Designing a minibinder for a polymerase beta nucleotidyltransferase domain

A tyrosine on one of the target's helices sits at the heart of this site, surrounded by side chains from two helices of an 83-residue minibinder. The target is a polymerase beta nucleotidyltransferase domain-containing protein from Bacillota. All structures and outcomes here are model predictions, not experimental measurements.

Target sequence: MDIIKKCKSILMENENIAFAYIFGSYAQGKVRVDSDIDIAIYSEKRIDIETYLEIKMNLSETCKREIDLIILNDATPLLKYEIYKNNIVLFTRDRAIETSYKVKTLFEYNDIKRYLDLSYDRTIDRLKKEVESNG

Starting binder: PSMKERIKENAIELLEKAYKKKKYDLMAKIMKFKEISVKLYFPRNQDLLFEMKLELSNPEFYKDPKEALKKFKDWLEEVLKNQ

Each variant is built on the current lead, the best design so far, and compared with it. Substitutions carry forward only when a variant takes the lead. Residues belong to the binder unless marked as the target's.

1. Leu26, in helix 2, rests against target Glu130 and Val131. Does L26Y hurt binding? Result: Yes, predicted binding suffers greatly. The variant cannot be placed reliably on the target, so its contacts are unknown. Tyrosine may be too bulky for this spot.

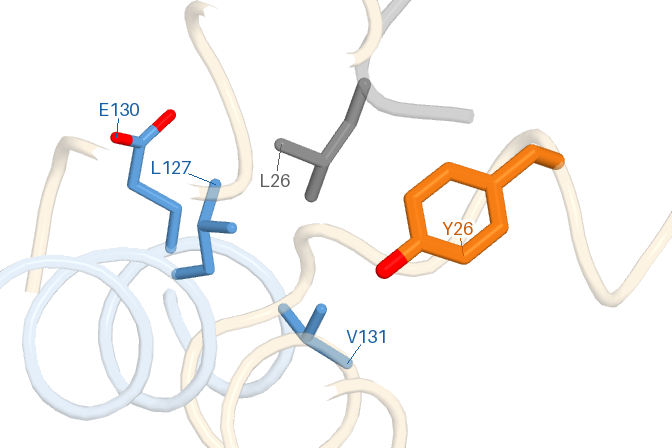
L26Y overlaid on the earlier pose, with the old side chain gray, the new one orange, and target Leu127, Glu130 and Val131 blue. Only one of the repeated predictions is pictured each time, with dashes for its possible hydrogen bonds; only those that persist from model to model count as bonds in the text.

2. Met3 and Ser37 touch target Tyr120, while Lys29 lies against target Leu127 and forms a salt bridge with target Glu130. How do M3F, K29G and S37F together affect the bound state? Result: The modeled bound state is strongly destabilized. No dependable pose emerges. Two new rings could crowd the tyrosine, and glycine could weaken helix 2 while removing the salt bridge, but these effects cannot be separated.

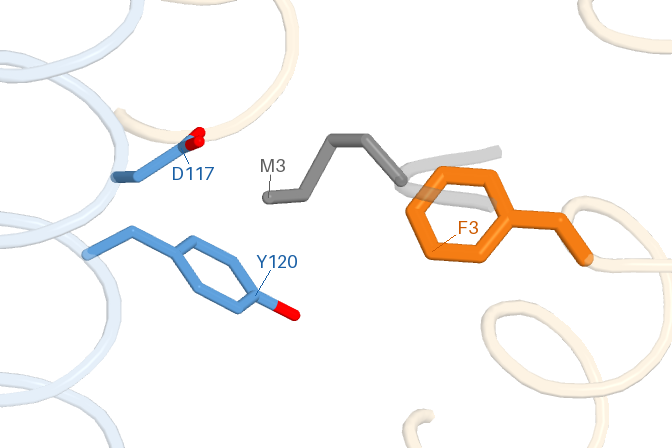
M3F overlaid on the earlier pose, beside target Asp117 and Tyr120.

3. Lys34, in helix 2, hydrogen-bonds to target Tyr120. What binding outcome is expected for K34M? Result: Likely improved, and this variant becomes the current lead. Met34 only grazes target Tyr120 and Ile124, but Leu14, Tyr41 and Arg44 gain contacts with target Leu127, Lys113 and Leu79, respectively. An uncharged side chain probably suits this largely nonpolar patch better than lysine, whose charge is costly to shield from water.

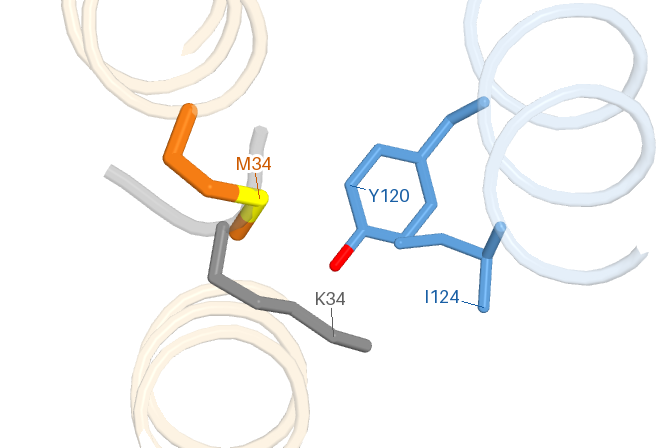
K34M beside target Tyr120 and Ile124.

4. Pro43, in the loop after helix 2, leans on target Leu79. Is the P43G variant worse at binding than the current lead? Result: No, they are predicted to be comparable. Gly43 has no stable partner and Tyr41 loses target Lys113, suggesting that neither contact is essential.

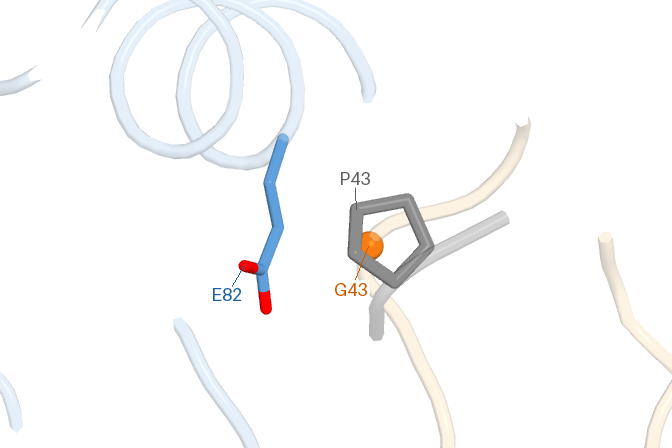
P43G near target Glu82, with the old binder overlaid on the new pose.

5. Asp47, in helix 3, makes no lasting contact with the target. How does binding shift, if at all, with D47E? Result: Predicted binding holds level. Glutamate keeps the charge and likewise finds no partner. Elsewhere, Lys29 comes near the similarly charged target Arg126, and contacts with target Lys113 and Leu79 lapse, apparently at little cost.

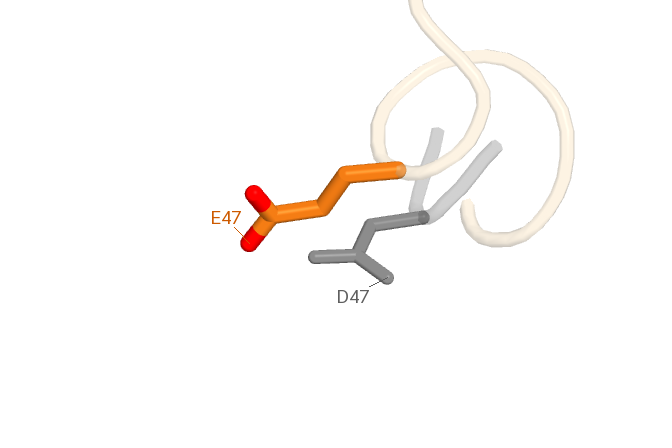
D47E, with no target residue close enough to draw.

6. Tyr62, in helix 4, lies outside the interface. Does Y62W hurt binding? Result: No, computed binding is essentially unchanged. The larger aromatic ring does not engage the target either.

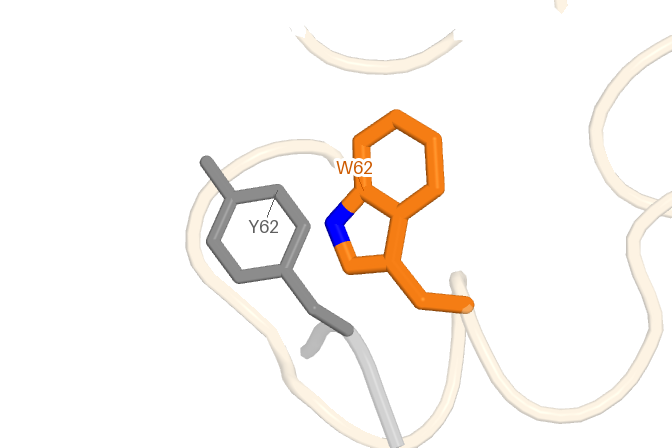
Y62W, with no target residue within drawing range.

7. Asn10, in helix 1, hydrogen-bonds to target Tyr120 and touches target Ile124. How would you characterize the impact of N10M on the bound state? Result: Its predicted stability is about the same. Met10 lies against target Ile124 and Lys128, while contacts with target Lys113 and Leu79 disappear elsewhere. The new packing may offset the lost hydrogen bond.

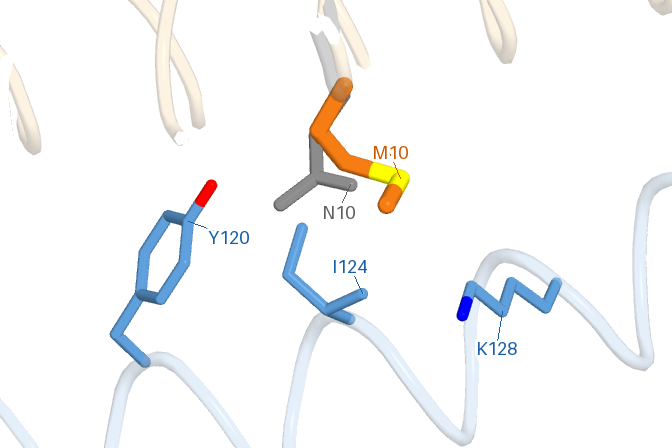
N10M among target Tyr120, Ile124 and Lys128, with the old binder overlaid on the new pose.

8. Lys23, in the loop between helices 1 and 2, hydrogen-bonds to the backbone of target Glu130, Val131 and Ser133. What is the expected outcome of K23H? Result: Likely comparable to the current lead. His23 merely brushes target Gly135, and Tyr41 loses target Lys113. Hydrogen bonds so near the target's chain end may be worth little, since water can readily replace them.

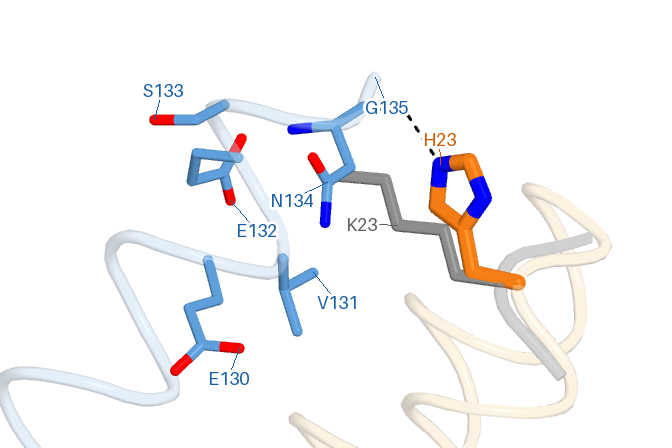
K23H beside the target stretch from Glu130 to Gly135.

9. Loop residue Arg44 contacts target Phe23 and Leu79 and forms a salt bridge with target Asp38. Is the R44H variant worse at binding? Result: No, the predictions are similar. His44 retains only target Phe23, and Tyr41 loses target Leu78 and Lys113. The salt bridge seems to bring little net benefit.

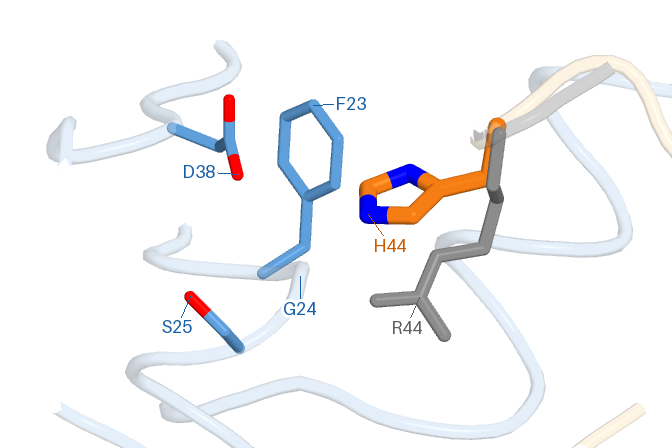
R44H near target Phe23, Gly24, Ser25 and Asp38, with the old binder overlaid on the new pose.

10. Lys23 still donates hydrogen bonds to the backbone of target Glu130, Val131 and Ser133. Does binding shift with K23V? Result: No appreciable shift is predicted. Val23 settles against target Asn134, while Lys21 gains contact with target Gly135 and loses its salt bridge to target Glu132. Valine's side chain cannot hydrogen-bond, which again suggests that those backbone bonds are dispensable.

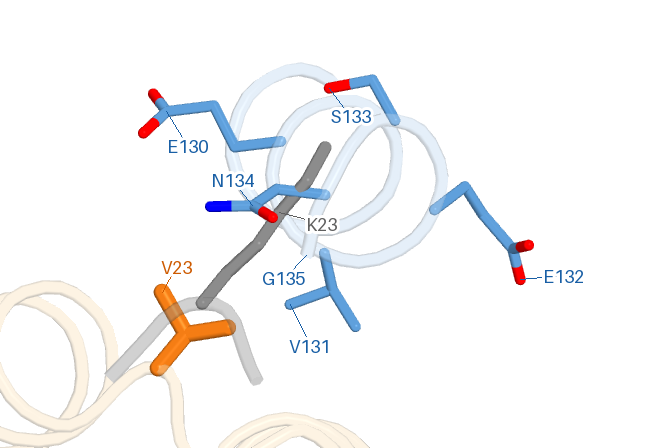
K23V beside the target stretch from Glu130 to Gly135.

11. Lys17, in helix 1, touches target Val131 and pairs with the opposite charge of target Glu132. Does K17N hurt binding? Result: No, modeled binding stays much the same. The shorter asparagine gives up the salt bridge and scarcely reaches target Val131, and Tyr41 loses target Lys113. Lys21 also pairs with target Glu132, perhaps making Lys17 redundant.

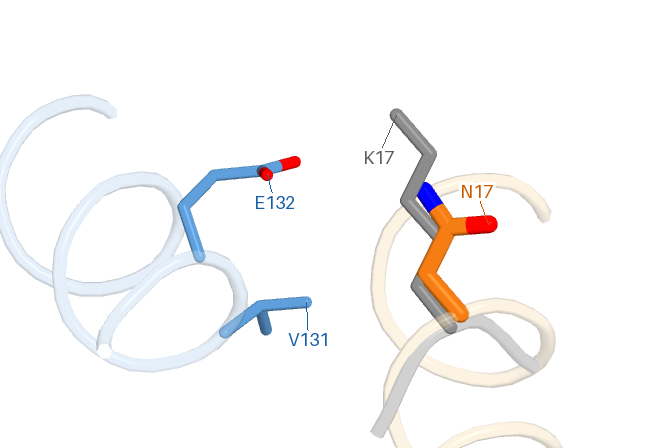
K17N beside target Val131 and Glu132.

12. Pro1, at the chain's start, and Lys39, in helix 2, have no regular target partners, while Pro43 touches target Leu79. What do P1M, K39Y and P43G do to the bound state? Result: It is predicted to be stabilized, and all three enter the current lead. Tyr39 packs against target Thr76, Met1 remains free, and Gly43 skims target Ile70, Thr76 and Leu79. Tyr41 loses target Lys113. The added ring plausibly extends the interface, though this variant alone cannot assign credit.

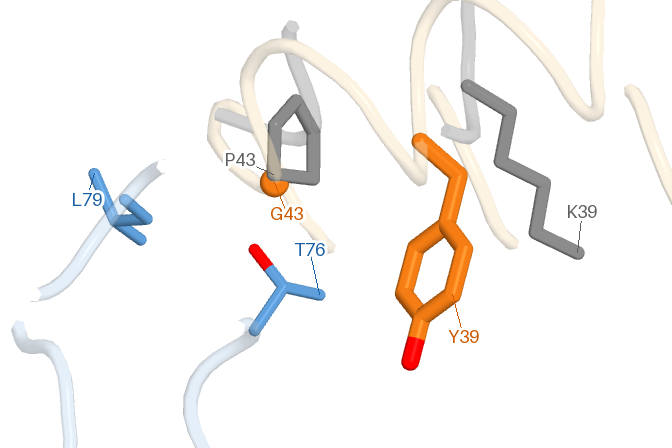
P43G and K39Y beside target Thr76 and Leu79.

13. Gly43 lightly contacts target Ile70, Thr76 and Leu79, whereas Met52 in helix 3 and Trp75 in helix 5 are off the interface. What binding outcome is expected for G43P, M52F and W75F together? Result: Likely impaired relative to the current lead. Pro43 regains its packing with target Leu79, but Tyr39 loses target Thr76, and neither phenylalanine engages the target. A stiffer loop may displace the tyrosine, although the other two substitutions could instead disturb the binder's fold.

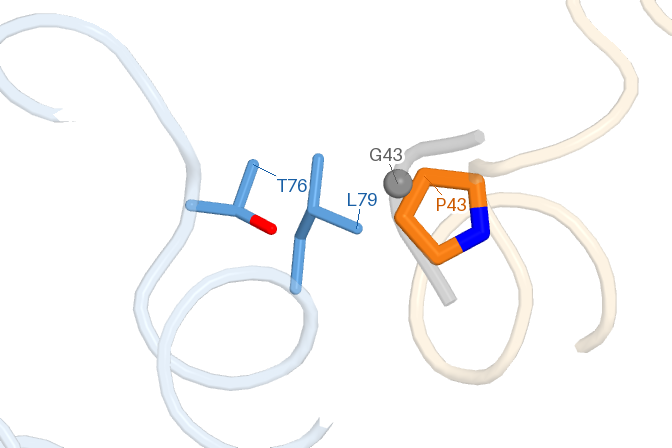
G43P beside target Thr76 and Leu79.

14. Tyr62 still has no persistent target contact. Is the Y62W variant, made on this background, worse at binding than the current lead? Result: No, it is predicted to be better, and it takes the lead. Trp62 also stays off the target. The contacts explain neither the gain nor why the same substitution is neutral in variant 6.

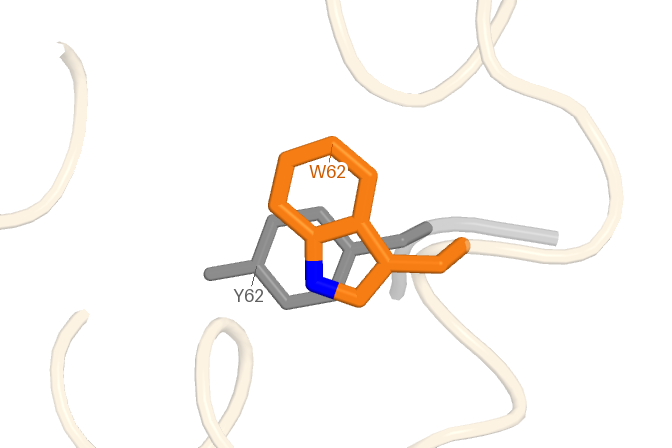
Y62W, with no target residue near enough to show.

15. Tyr39 rests on target Thr76. How does binding shift, if at all, with Y39K? Result: Predicted binding shifts sharply downward. The restored lysine finds no steady partner. This reversal isolates one substitution from variant 12 and supports an important role for Tyr39, probably because its broad ring covers the threonine as a flexible, charged chain does not.

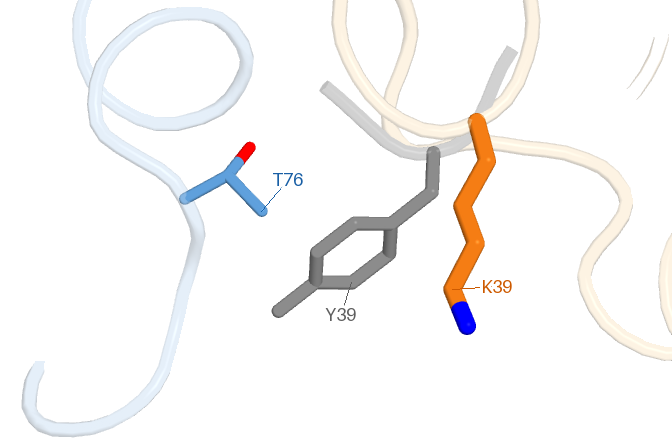
Y39K beside target Thr76.

16. Met3, early in helix 1, touches target Tyr120. Does M3V hurt binding? Result: No, predicted binding is essentially unchanged. The shorter valine loses the contact, which may matter little because several other side chains surround that tyrosine.

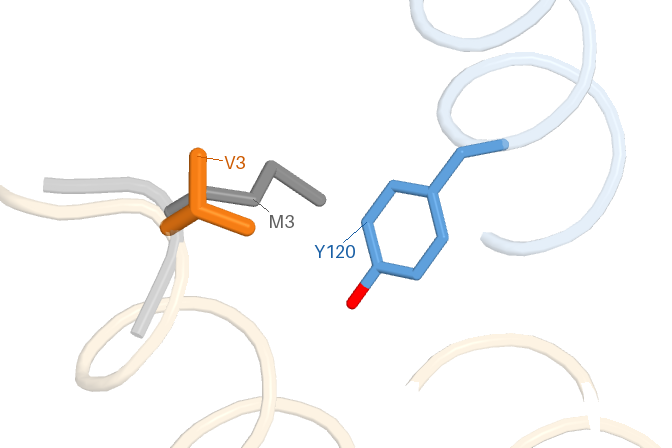
M3V near target Tyr120.

17. Leu26 meets target Glu130 and Val131, Phe33 nestles among target Tyr120, Thr123, Ile124 and Leu127, and Tyr39 covers target Thr76. How do L26Y, F33Y and Y39Q affect the bound state? Result: The computed bound state is greatly destabilized. Tyr26 keeps only target Glu130, Tyr33 loses target Ile124 and Leu127, and Gln39 hardly reaches target Thr76. Ala18 and Lys23 gain packing with target Val131, evidently without compensating. Lost nonpolar packing is a likely cause, but L26Y and removal of Tyr39 are each damaging alone, so the effect of F33Y remains unknown.

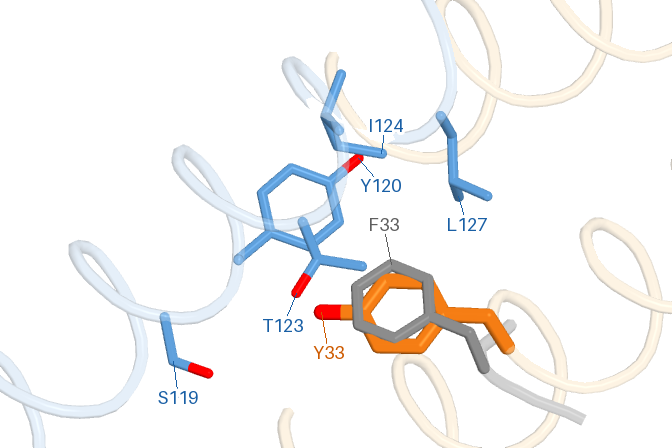
F33Y among target Ser119, Tyr120, Thr123, Ile124 and Leu127.

18. Lys23 bonds to the backbone of target Glu130, Val131 and Ser133, while in helix 2 Ser37 touches target Tyr120 and Leu40 touches target Leu116. What is the expected outcome of K23R, S37T and L40D? Result: Binding is predicted to be impaired. Arg23 only grazes target Glu130 and Ser133, while Thr37 and Asp40 keep their predecessors' partners. Placing a charged aspartate against a leucine is a plausible cause, especially as position 23 tolerates other changes, but no substitution is isolated here.

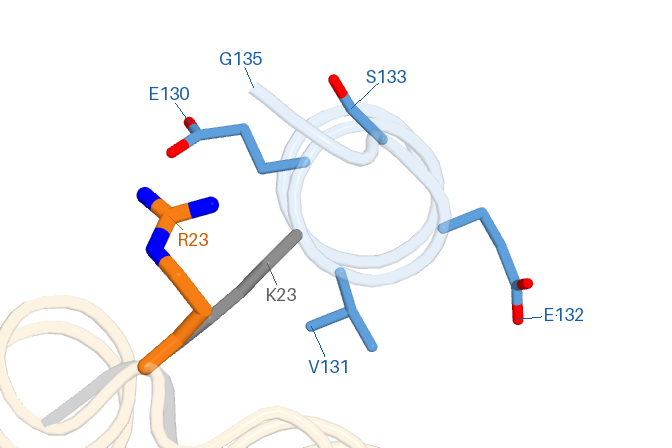
K23R near target Glu130, Val131, Glu132, Ser133 and Gly135.

19. Met34 makes only glancing contact with target Tyr120 and Ile124. Is the M34F variant worse at binding than the current lead? Result: No, the two are comparable in the prediction. Phe34 packs more fully against both residues without a clear benefit. Together with variant 3, this suggests that replacing lysine with something nonpolar matters more than filling the space.

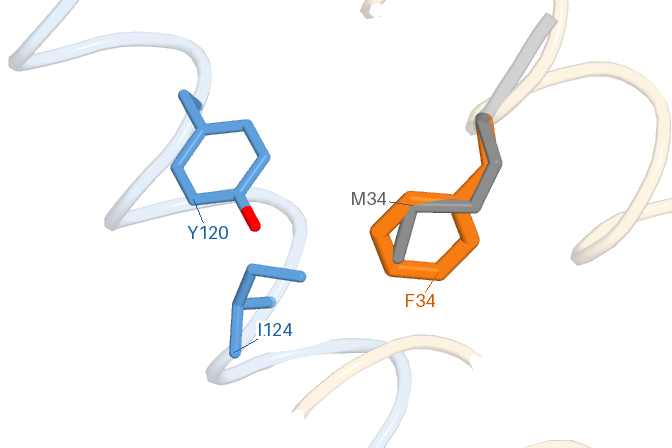
M34F beside target Tyr120 and Ile124.

The best design overall is variant 14, which carries P1M, K34M, K39Y, P43G and Y62W. It is predicted to bind far better than the starting design, and its interface is modeled with confidence.

Final binder: MSMKERIKENAIELLEKAYKKKKYDLMAKIMKFMEISVYLYFGRNQDLLFEMKLELSNPEFWKDPKEALKKFKDWLEEVLKNQ

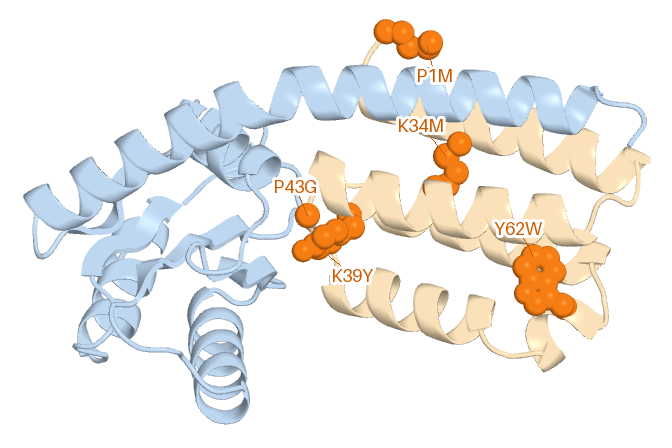
The final complex, with the target pale blue, the binder pale orange, and side chains that differ from the start as orange spheres.

What does this target want from a binder? The predictions favor a largely nonpolar face along target Leu116, Tyr120, Ile124, Leu127 and Val131. Ile7, Leu14, Leu26, Ile30 and Leu40 supply aliphatic packing around the aromatic Phe33, while Tyr41 both packs and hydrogen-bonds near target Leu116 and Asp117. Of these, only Leu26 is tested alone, so the others' roles rest mainly on the modeled structure.

The clearest predicted preferences are for leucine over tyrosine at position 26, a nonpolar methionine or phenylalanine at 34, and tyrosine at 39 to cover target Thr76, possibly helped by glycine at 43. Tryptophan at 62 is favored only on the later background, for reasons unknown. Positions 3, 10, 17, 23 and 44 accept the single substitutions tried, even when hydrogen bonds or salt bridges are lost.

The predictions argue against tyrosine at 26 and lysine at 34 or 39. More tentatively, because the evidence comes from combined substitutions, they disfavor bulky rings at 3 and 37, glycine at 29, and a negative charge at 40 facing target Leu116.